The target was a bacterial DUF6980 domain-containing protein.

Target sequence: MHCCDAMDRHANVTCEDHEDPFDCPDALVQFSARFQEYGLIIHDGGRSSSIIDFCPWCGRRLPESQRDRWFDELERRGIDPWEDELPPEFEDDRWLKSDSAEPH

Starting nanobody, numbered sequentially along the chain: EVQLVESGGGLVQPGGSLRLSCAASGFTFSDYWMYWVRQAPGKGLEWVSEINENGNRTKYADSVEGRFTISRDNAKNTLYLQMNSLRPEDTAVYYCAKDKWAGFSGKGGKGSRGQGTLVTVSS

Backbone model:
């Protein structure tokens, strides 16, 4: 669940001709479930985005990025995210959950 | 073929400075977040710093905050790490790393990491 209905719609936009939101002209927001980060997509032919700290529609502060913790947790497990195969739960937000039944 | 070549490592006394460089080729450098990571002898890989595509967002591990500065020059396809006030615990092989995911999100597929450059901080 995002901070408001408008963010929920923009973060979950579906584009029938494009899987990648950077290629979808109607997509405004890229949300990273892995890192819990929000970025405004810059449609300049590249893949740049501007990380935002506040919702542009409701004005609430967005959750703090979990990117540092993602790397810290892999480091604690001795996993090299560039050379090793990632555990499946580190591909999305599952690594943030404490339910031990999920890693199976 | 993606290539990342680190340089600038060496032996330095505590309190000294080094500037690491990473020459990138084989991909569109400006599309990717870049990272510095390090591995001390007998330790696991440690994340050190990150920088986004255009360099307007940087972050550092607590252990290096205020002493290290990551930067990039997209015209030269080069990533930098300026290391000041070096300590013996900074001794490690330092790696430049490219995320597979263009932008800040994506799957943890194949990324690339260079061969590393050794930094030794010792009296």
């Amino acid at each position: 669940m995002h901070c408001c209905d408008a963010m929920d719609r923009h973060a979950n936009v579906t584009c029938e001709d494009h899987e990648d939101p950077f290629d979808c002209p109607d997509a405004l927001v890229q949300f990273s479930a892995r890192f819990q980060e929000y970025g405004l997509i810059i449609h300049d032919g590249g893949r740049s985005s501007s990380i935002i700290d506040f919702c542009p529609w409701c004005g609430r502060r967005l959750p703090e990025s979990q990117r540092d913790r993602w790397f810290d947790e892999l480091e604690r497990r001795g996993i090299d995210p560039w050379e090793d195969e990632l555990p499946p739960e580190f591909e999305d937000d599952r690594w943030l959950k404490s339910d031990s039944a999920e890693p199976h | 073929e993606v290539q990342l070549v680190e340089s600038g490592g060496g032996l330095v006394q505590p309190g000294g400075s080094l500037r690491l460089s990473c020459a990138a080729s084989g991909f569109t450098f400006s599309d990717y977040w870049m990272y510095w990571v390090r591995q001390a002898p007998g330790k696991g890989l440690e994340w050190v710093s990150e920088i986004n595509e255009n360099g307007n967002r940087t972050k550092y591990a607590d252990s290096v905050e205020g002493r290290f500065t990551i930067s990039r020059d997209n015209a030269k396809n080069t990533l930098y790490l300026q290391m000041n006030s070096l300590r013996p615990e900074d001794t490690a092989v330092y790696y430049c790393a490219k995320d597979k995911w263009a932008g800040f999100s994506g799957k943890g597929g194949k990324g690339s990491r260079g061969q590393g450059t050794l930094v030794t901080v010792s009296s």

All structures here were predicted, and every outcome was computed from their interfaces rather than measured.

The first mutant, Asn56Asp+Phe104Ser, greatly improved the modelled interface and became the baseline. The starting nanobody could not be placed reliably on the target. In the mutant, Asp56 of CDR2 lay against target Ser50 and hydrogen-bonded to it, while Ser104 of CDR3 only grazed target Arg47. Because the substitutions came together, neither could be credited alone.

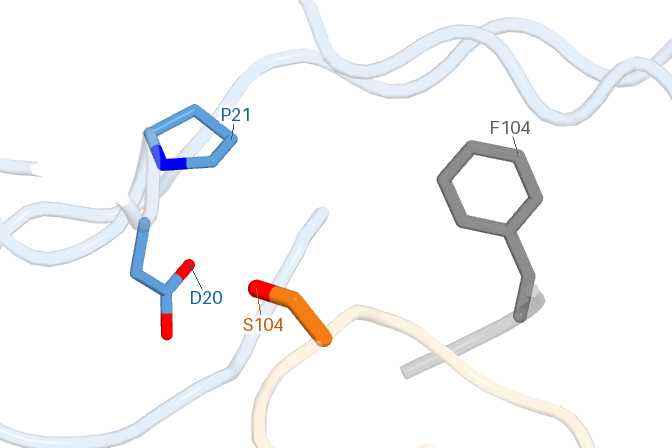
Phe104Ser near target Asp20 and Pro21, with the old binder laid onto the new pose, the old side chain gray, the new one orange and target residues blue. The close-ups each come from a single predicted structure, whose polar contacts are dashed; only those that persist from model to model count as bonds in the text.

With Tyr35Val+Ser105Asp, the modelled interface deteriorated sharply. In the baseline, Tyr35 of CDR1 hydrogen-bonded to target Arg67 and rested against target Phe71 and Trp82, while Ser105 of CDR3 hydrogen-bonded to target Arg47. The mutant had no dependable pose. Losing tyrosine's ring and hydroxyl was a plausible cause, although the aspartate may also have contributed.

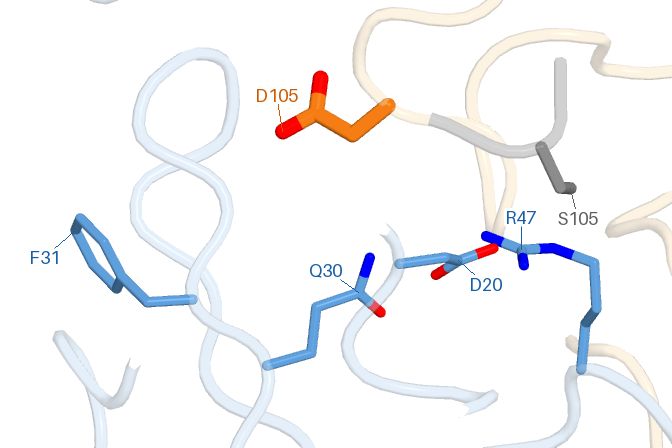
Ser105Asp near target Asp20, Gln30, Phe31 and Arg47, with the mutant laid onto the earlier pose.

Arg57Met+Lys100Tyr also caused a large deterioration in the modelled interface. Arg57 of CDR2 had formed a salt bridge with target Asp53 and touched target Ile51, and Lys100 of CDR3 had lain against target Trp82, hydrogen-bonding to its backbone. No convincing placement remained. Removing two positive charges may have suited this acidic target poorly, but the effects could not be separated.

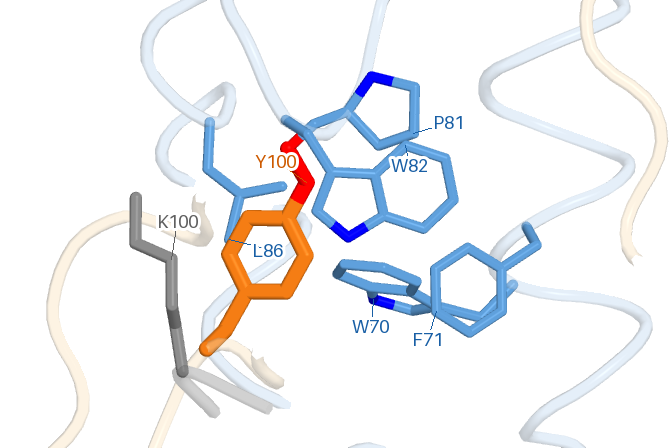
Lys100Tyr with target Trp70, Phe71, Pro81, Trp82 and Leu86.

The modelled interface deteriorated with Ser104Tyr. Where serine had hardly met the target, tyrosine reached target Glu19, Asp20 and Pro21 and hydrogen-bonded to the Glu19 backbone. However, binder Asn52 lost its hydrogen bond to the backbone of target Ser49, suggesting that making room for the ring disturbed the fit elsewhere.

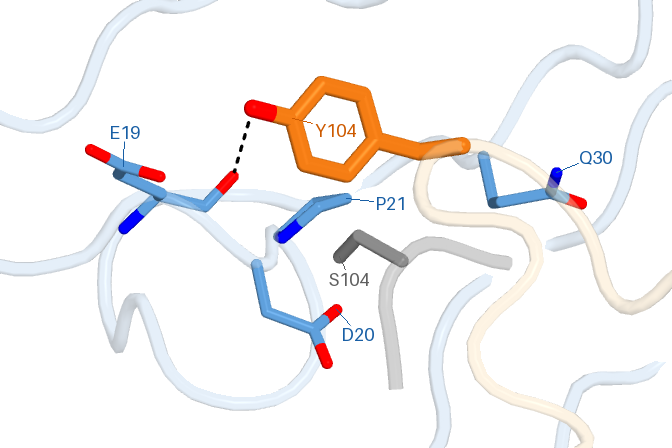
Ser104Tyr near target Glu19, Asp20, Pro21 and Gln30, with the old binder laid onto the new pose.

Asp56Leu made the modelled interface deteriorate severely. Leucine's nonpolar side chain could not replace the hydrogen bond to target Ser50 and found no stable contact. Binder Asn52 also lost its bond to target Ser49. A new contact between binder Lys100 and target Leu86 apparently could not offset these polar losses.

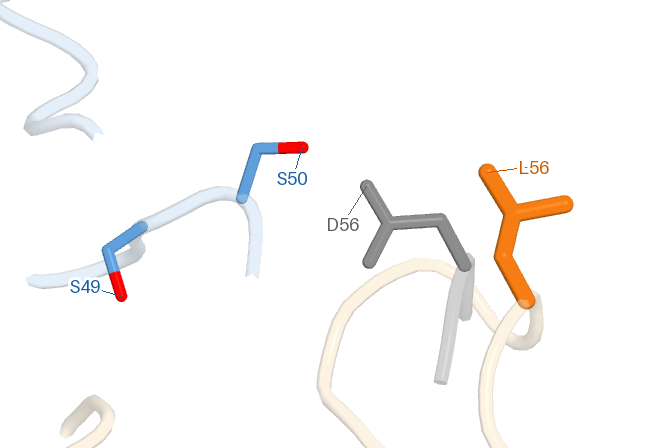
Asp56Leu beside target Ser49 and Ser50.

Tyr35Trp+Lys98Trp brought a steep deterioration of the modelled interface. Binder Trp35 still touched target Arg67, Phe71 and Trp82, but lacked tyrosine's hydrogen bond to Arg67. Position 98 of CDR3 kept its bond to target Trp82, made through the binder's backbone. Binder Asn52 and Asp56 lost their bonds to target Ser49 and Ser50, so bulk at either mutated site may have shifted CDR2.

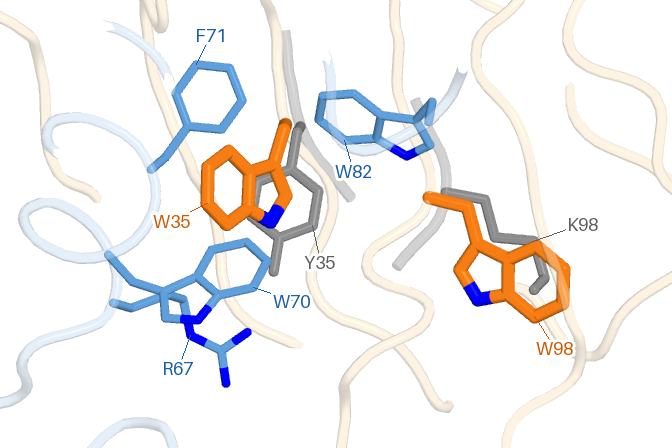
Tyr35Trp+Lys98Trp with target Arg67, Trp70, Phe71 and Trp82.

When Asp56Glu was introduced, the modelled interface deteriorated. Glutamate preserved the charge, as well as the packing and hydrogen bond with target Ser50, yet the bond from binder Asn52 to target Ser49 disappeared again. The penalty was smaller than with leucine, suggesting that both polarity and length mattered here.

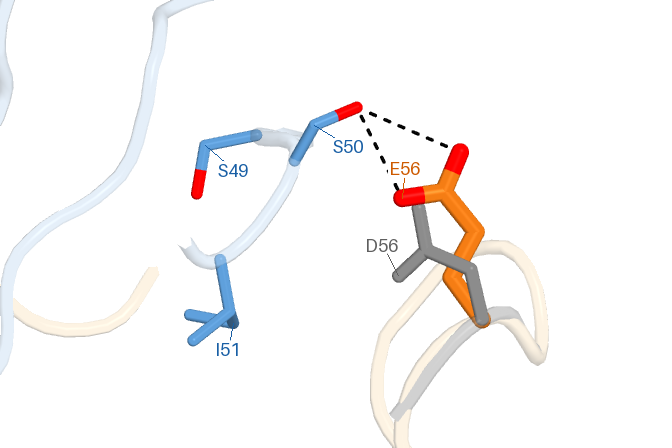
Asp56Glu beside target Ser49, Ser50 and Ile51.

Ser104Arg likewise led the modelled interface to deteriorate. Unlike the small serine, arginine spread across target Gln30, Ser32, Glu37 and Ile51 and hydrogen-bonded to target Ser49. Meanwhile, binder Leu45 and Glu46 lost contact with target Trp82 and Glu75, respectively. As with tyrosine, a large residue here seemed to gain local contacts at the expense of the wider fit.

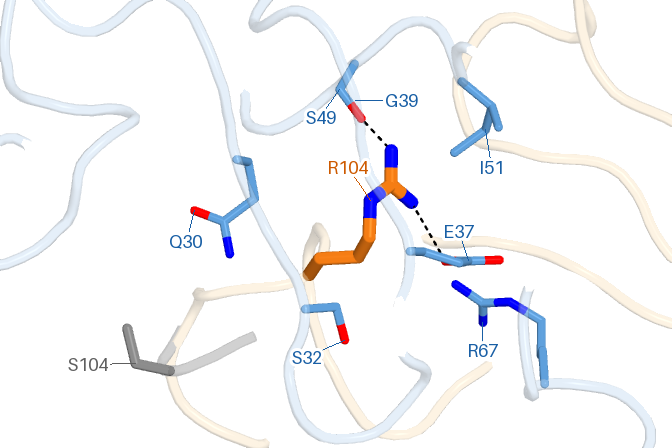
Ser104Arg among target Gln30, Ser32, Glu37, Ser49 and Ile51, with the old binder laid onto the new pose.

In the Arg57Tyr mutant, the modelled interface deteriorated. Tyrosine maintained the contact with target Ile51 but, being neutral, gave up the salt bridge to target Asp53. That loss probably outweighed a new hydrogen bond from the backbone of binder Ser104 to target Arg34.

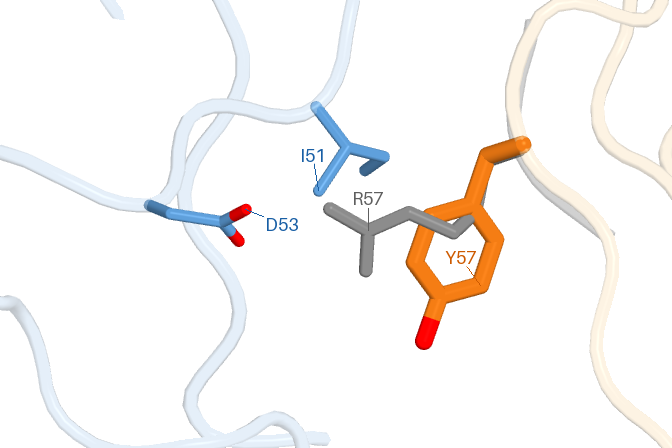
Arg57Tyr beside target Ile51 and Asp53.

Lys100Arg improved the modelled interface and was carried into the baseline. Lysine had engaged target Trp82, whereas arginine hydrogen-bonded to the backbones of target Pro81 and Asp84 and leaned on target Leu86. Its branched guanidinium group was probably better suited to bridging backbone carbonyls. Elsewhere, the backbones of binder Ser104 and Gly106 bonded to target Arg34, and binder Lys107 met target Glu91, although binder Leu45 lost contact with target Trp82.

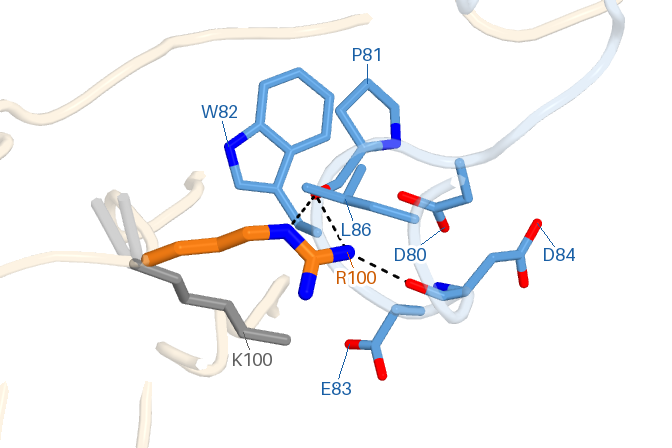
Lys100Arg with target Asp80 through Asp84 and Leu86.

After Trp101Tyr, the modelled interface deteriorated. Trp101 of CDR3 had nestled among target Arg34, Phe35, Trp70 and Leu86. Of these, tyrosine retained only Arg34, though it added a hydrogen bond to target Glu91. Binder Lys107 also parted from target Glu91 and Asp92. The smaller ring apparently could not cover this largely hydrophobic patch.

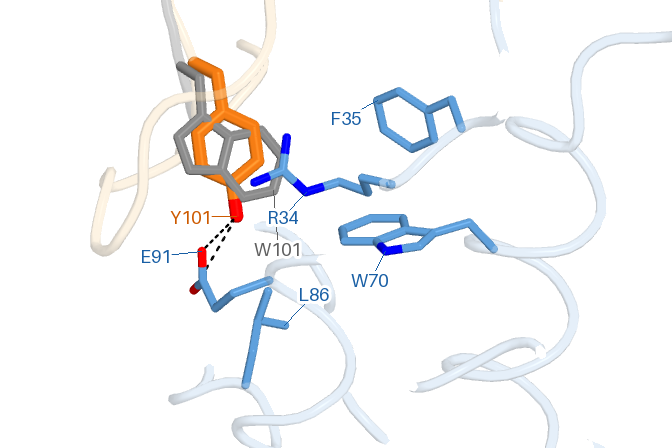
Trp101Tyr with target Arg34, Phe35, Trp70, Leu86 and Glu91.

With Glu50Met, the modelled interface improved, and the substitution joined the baseline. Glu50 of CDR2 had rested against target Arg67, close to the negative charge of target Asp68. Methionine kept the Arg67 contact and added one with target Phe71, plausibly exchanging repulsion for hydrophobic packing. Binder Trp47 gained a hydrogen bond to target Asp72 and contact with target Glu75, while binder Arg57 bonded to the backbone of target Ile51.

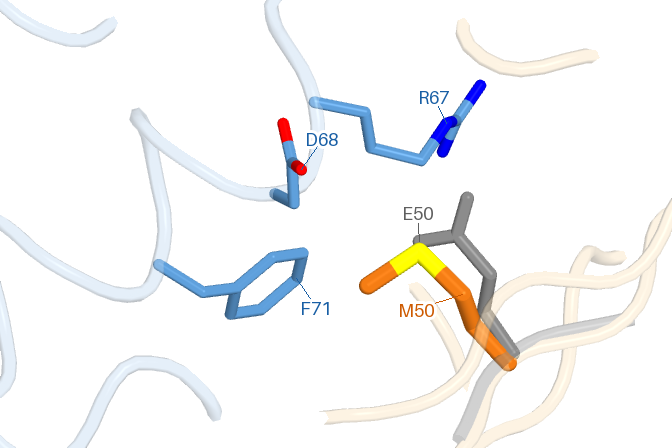
Glu50Met beside target Arg67, Asp68 and Phe71.

Lys107Arg left the modelled interface essentially unchanged, and the baseline kept lysine. Lys107 of CDR3 had touched target Glu91 and formed a salt bridge with target Asp92, whereas arginine found no lasting partner. Binder Trp33 gained contact with target Glu37, so either that compensated or the salt bridge contributed little.

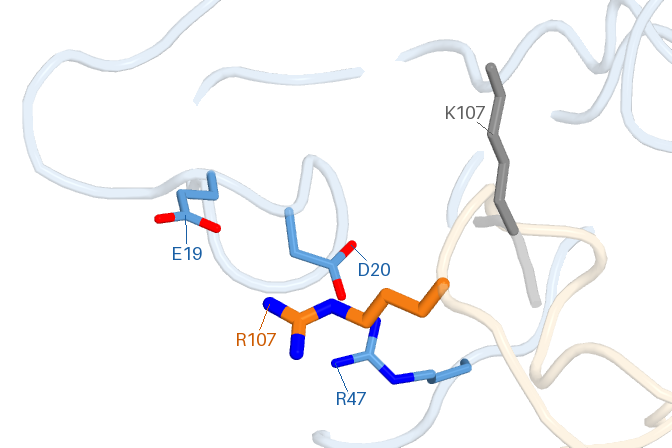
Lys107Arg near target Glu19, Asp20 and Arg47, with the old binder laid onto the new pose.

Gly108Asn made no appreciable difference to the modelled interface and was not retained. Both residues at this CDR3 position hydrogen-bonded to target Glu91 through their own backbone, which probably explained why adding a side chain mattered so little.

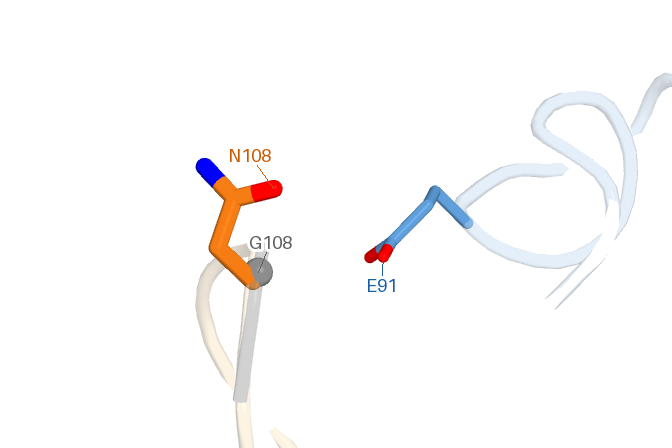
Gly108Asn beside target Glu91.

With Ser30Gly, the modelled interface held steady, and serine stayed. This CDR1 position merely brushed target Ser48 before and after, so there was apparently little to lose.

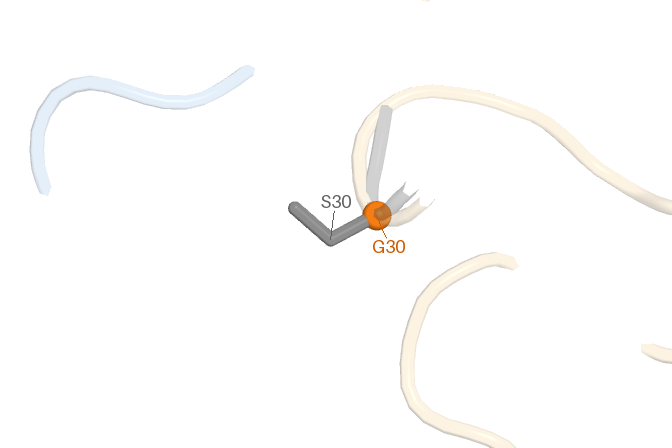
Ser30Gly, with no target residue close enough to be drawn.

Gly111Asp caused the modelled interface to deteriorate. Glycine and aspartate alike only skimmed target Trp82, so the direct contacts of this CDR3 position did not explain the result. Farther away, binder Asn52 and Asp56 lost their bonds to target Ser49 and Ser50, and target Glu75 lost contact with binder Trp47 and came near the similarly charged binder Glu46. The substitution may have shifted the nanobody's seating.

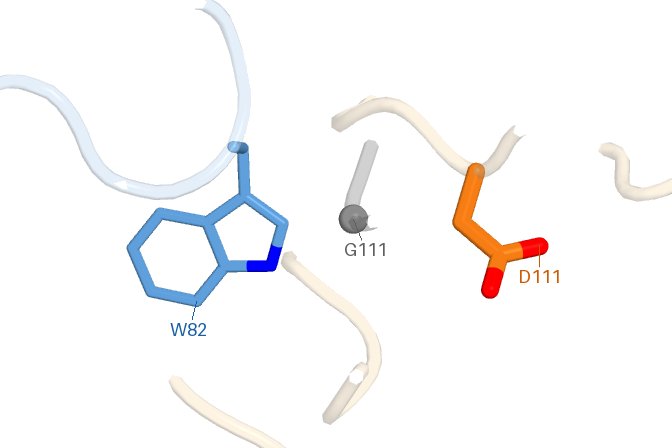
Gly111Asp near target Trp82.

The Lys107Asn mutant had a modelled interface about level with the baseline and was not carried forward. Asparagine still touched target Glu91 but could not form the salt bridge with target Asp92, again suggesting that this charge pair was dispensable.

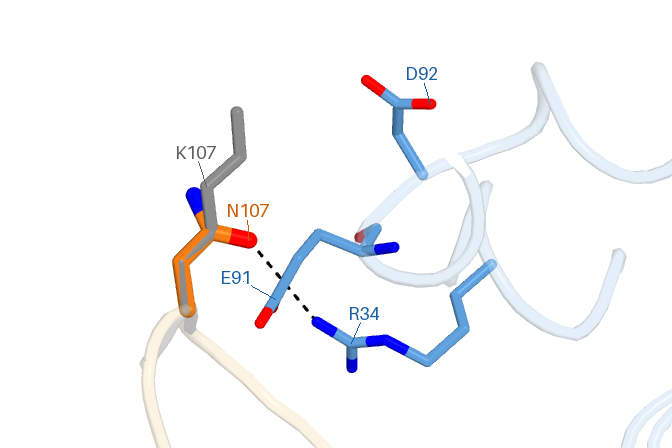
Lys107Asn with target Arg34, Glu91 and Asp92.

The best design in the series carried Glu50Met+Asn56Asp+Lys100Arg+Phe104Ser. Its modelled interface was confidently predicted and greatly improved over the start.

Final nanobody: EVQLVESGGGLVQPGGSLRLSCAASGFTFSDYWMYWVRQAPGKGLEWVSMINENGDRTKYADSVEGRFTISRDNAKNTLYLQMNSLRPEDTAVYYCAKDRWAGSSGKGGKGSRGQGTLVTVSS

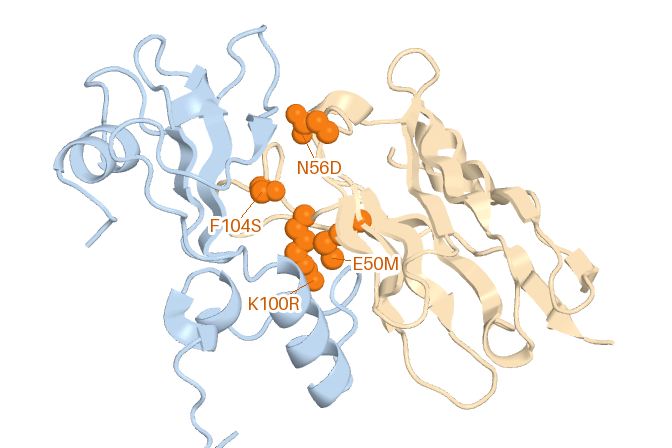
The whole final complex, with the target pale blue, the binder pale orange and the side chains that differ from the start as orange spheres.

Overall, the predictions favored a binder that covered the target's hydrophobic residues while satisfying the polar groups around them. Binder Tyr35 supplied a ring for target Phe71 and Trp82 and a hydroxyl for target Arg67, binder Met50 added uncharged packing on Phe71, and binder Trp101 spanned target Phe35, Trp70 and Leu86. Among the binder's polar positions, the preferred residues were a short aspartate at 56 for target Ser50, a positive arginine at 57 for target Asp53, and another arginine at 100 for the backbone of target Pro81 and Asp84. At 104, the small serine was preferred.

The predictions disfavored bulk at binder position 104, a longer or nonpolar residue at 56, loss of charge at 57, a smaller ring at 101 and acidic residues at 50 or 111. Both replacements of binder Tyr35 fared poorly, though neither was tested alone, while positions 30, 107 and 108 tolerated the substitutions tried. Several disfavored mutants lost the bond from binder Asn52 to target Ser49, suggesting that the predictions favored keeping CDR2 seated against that target strand.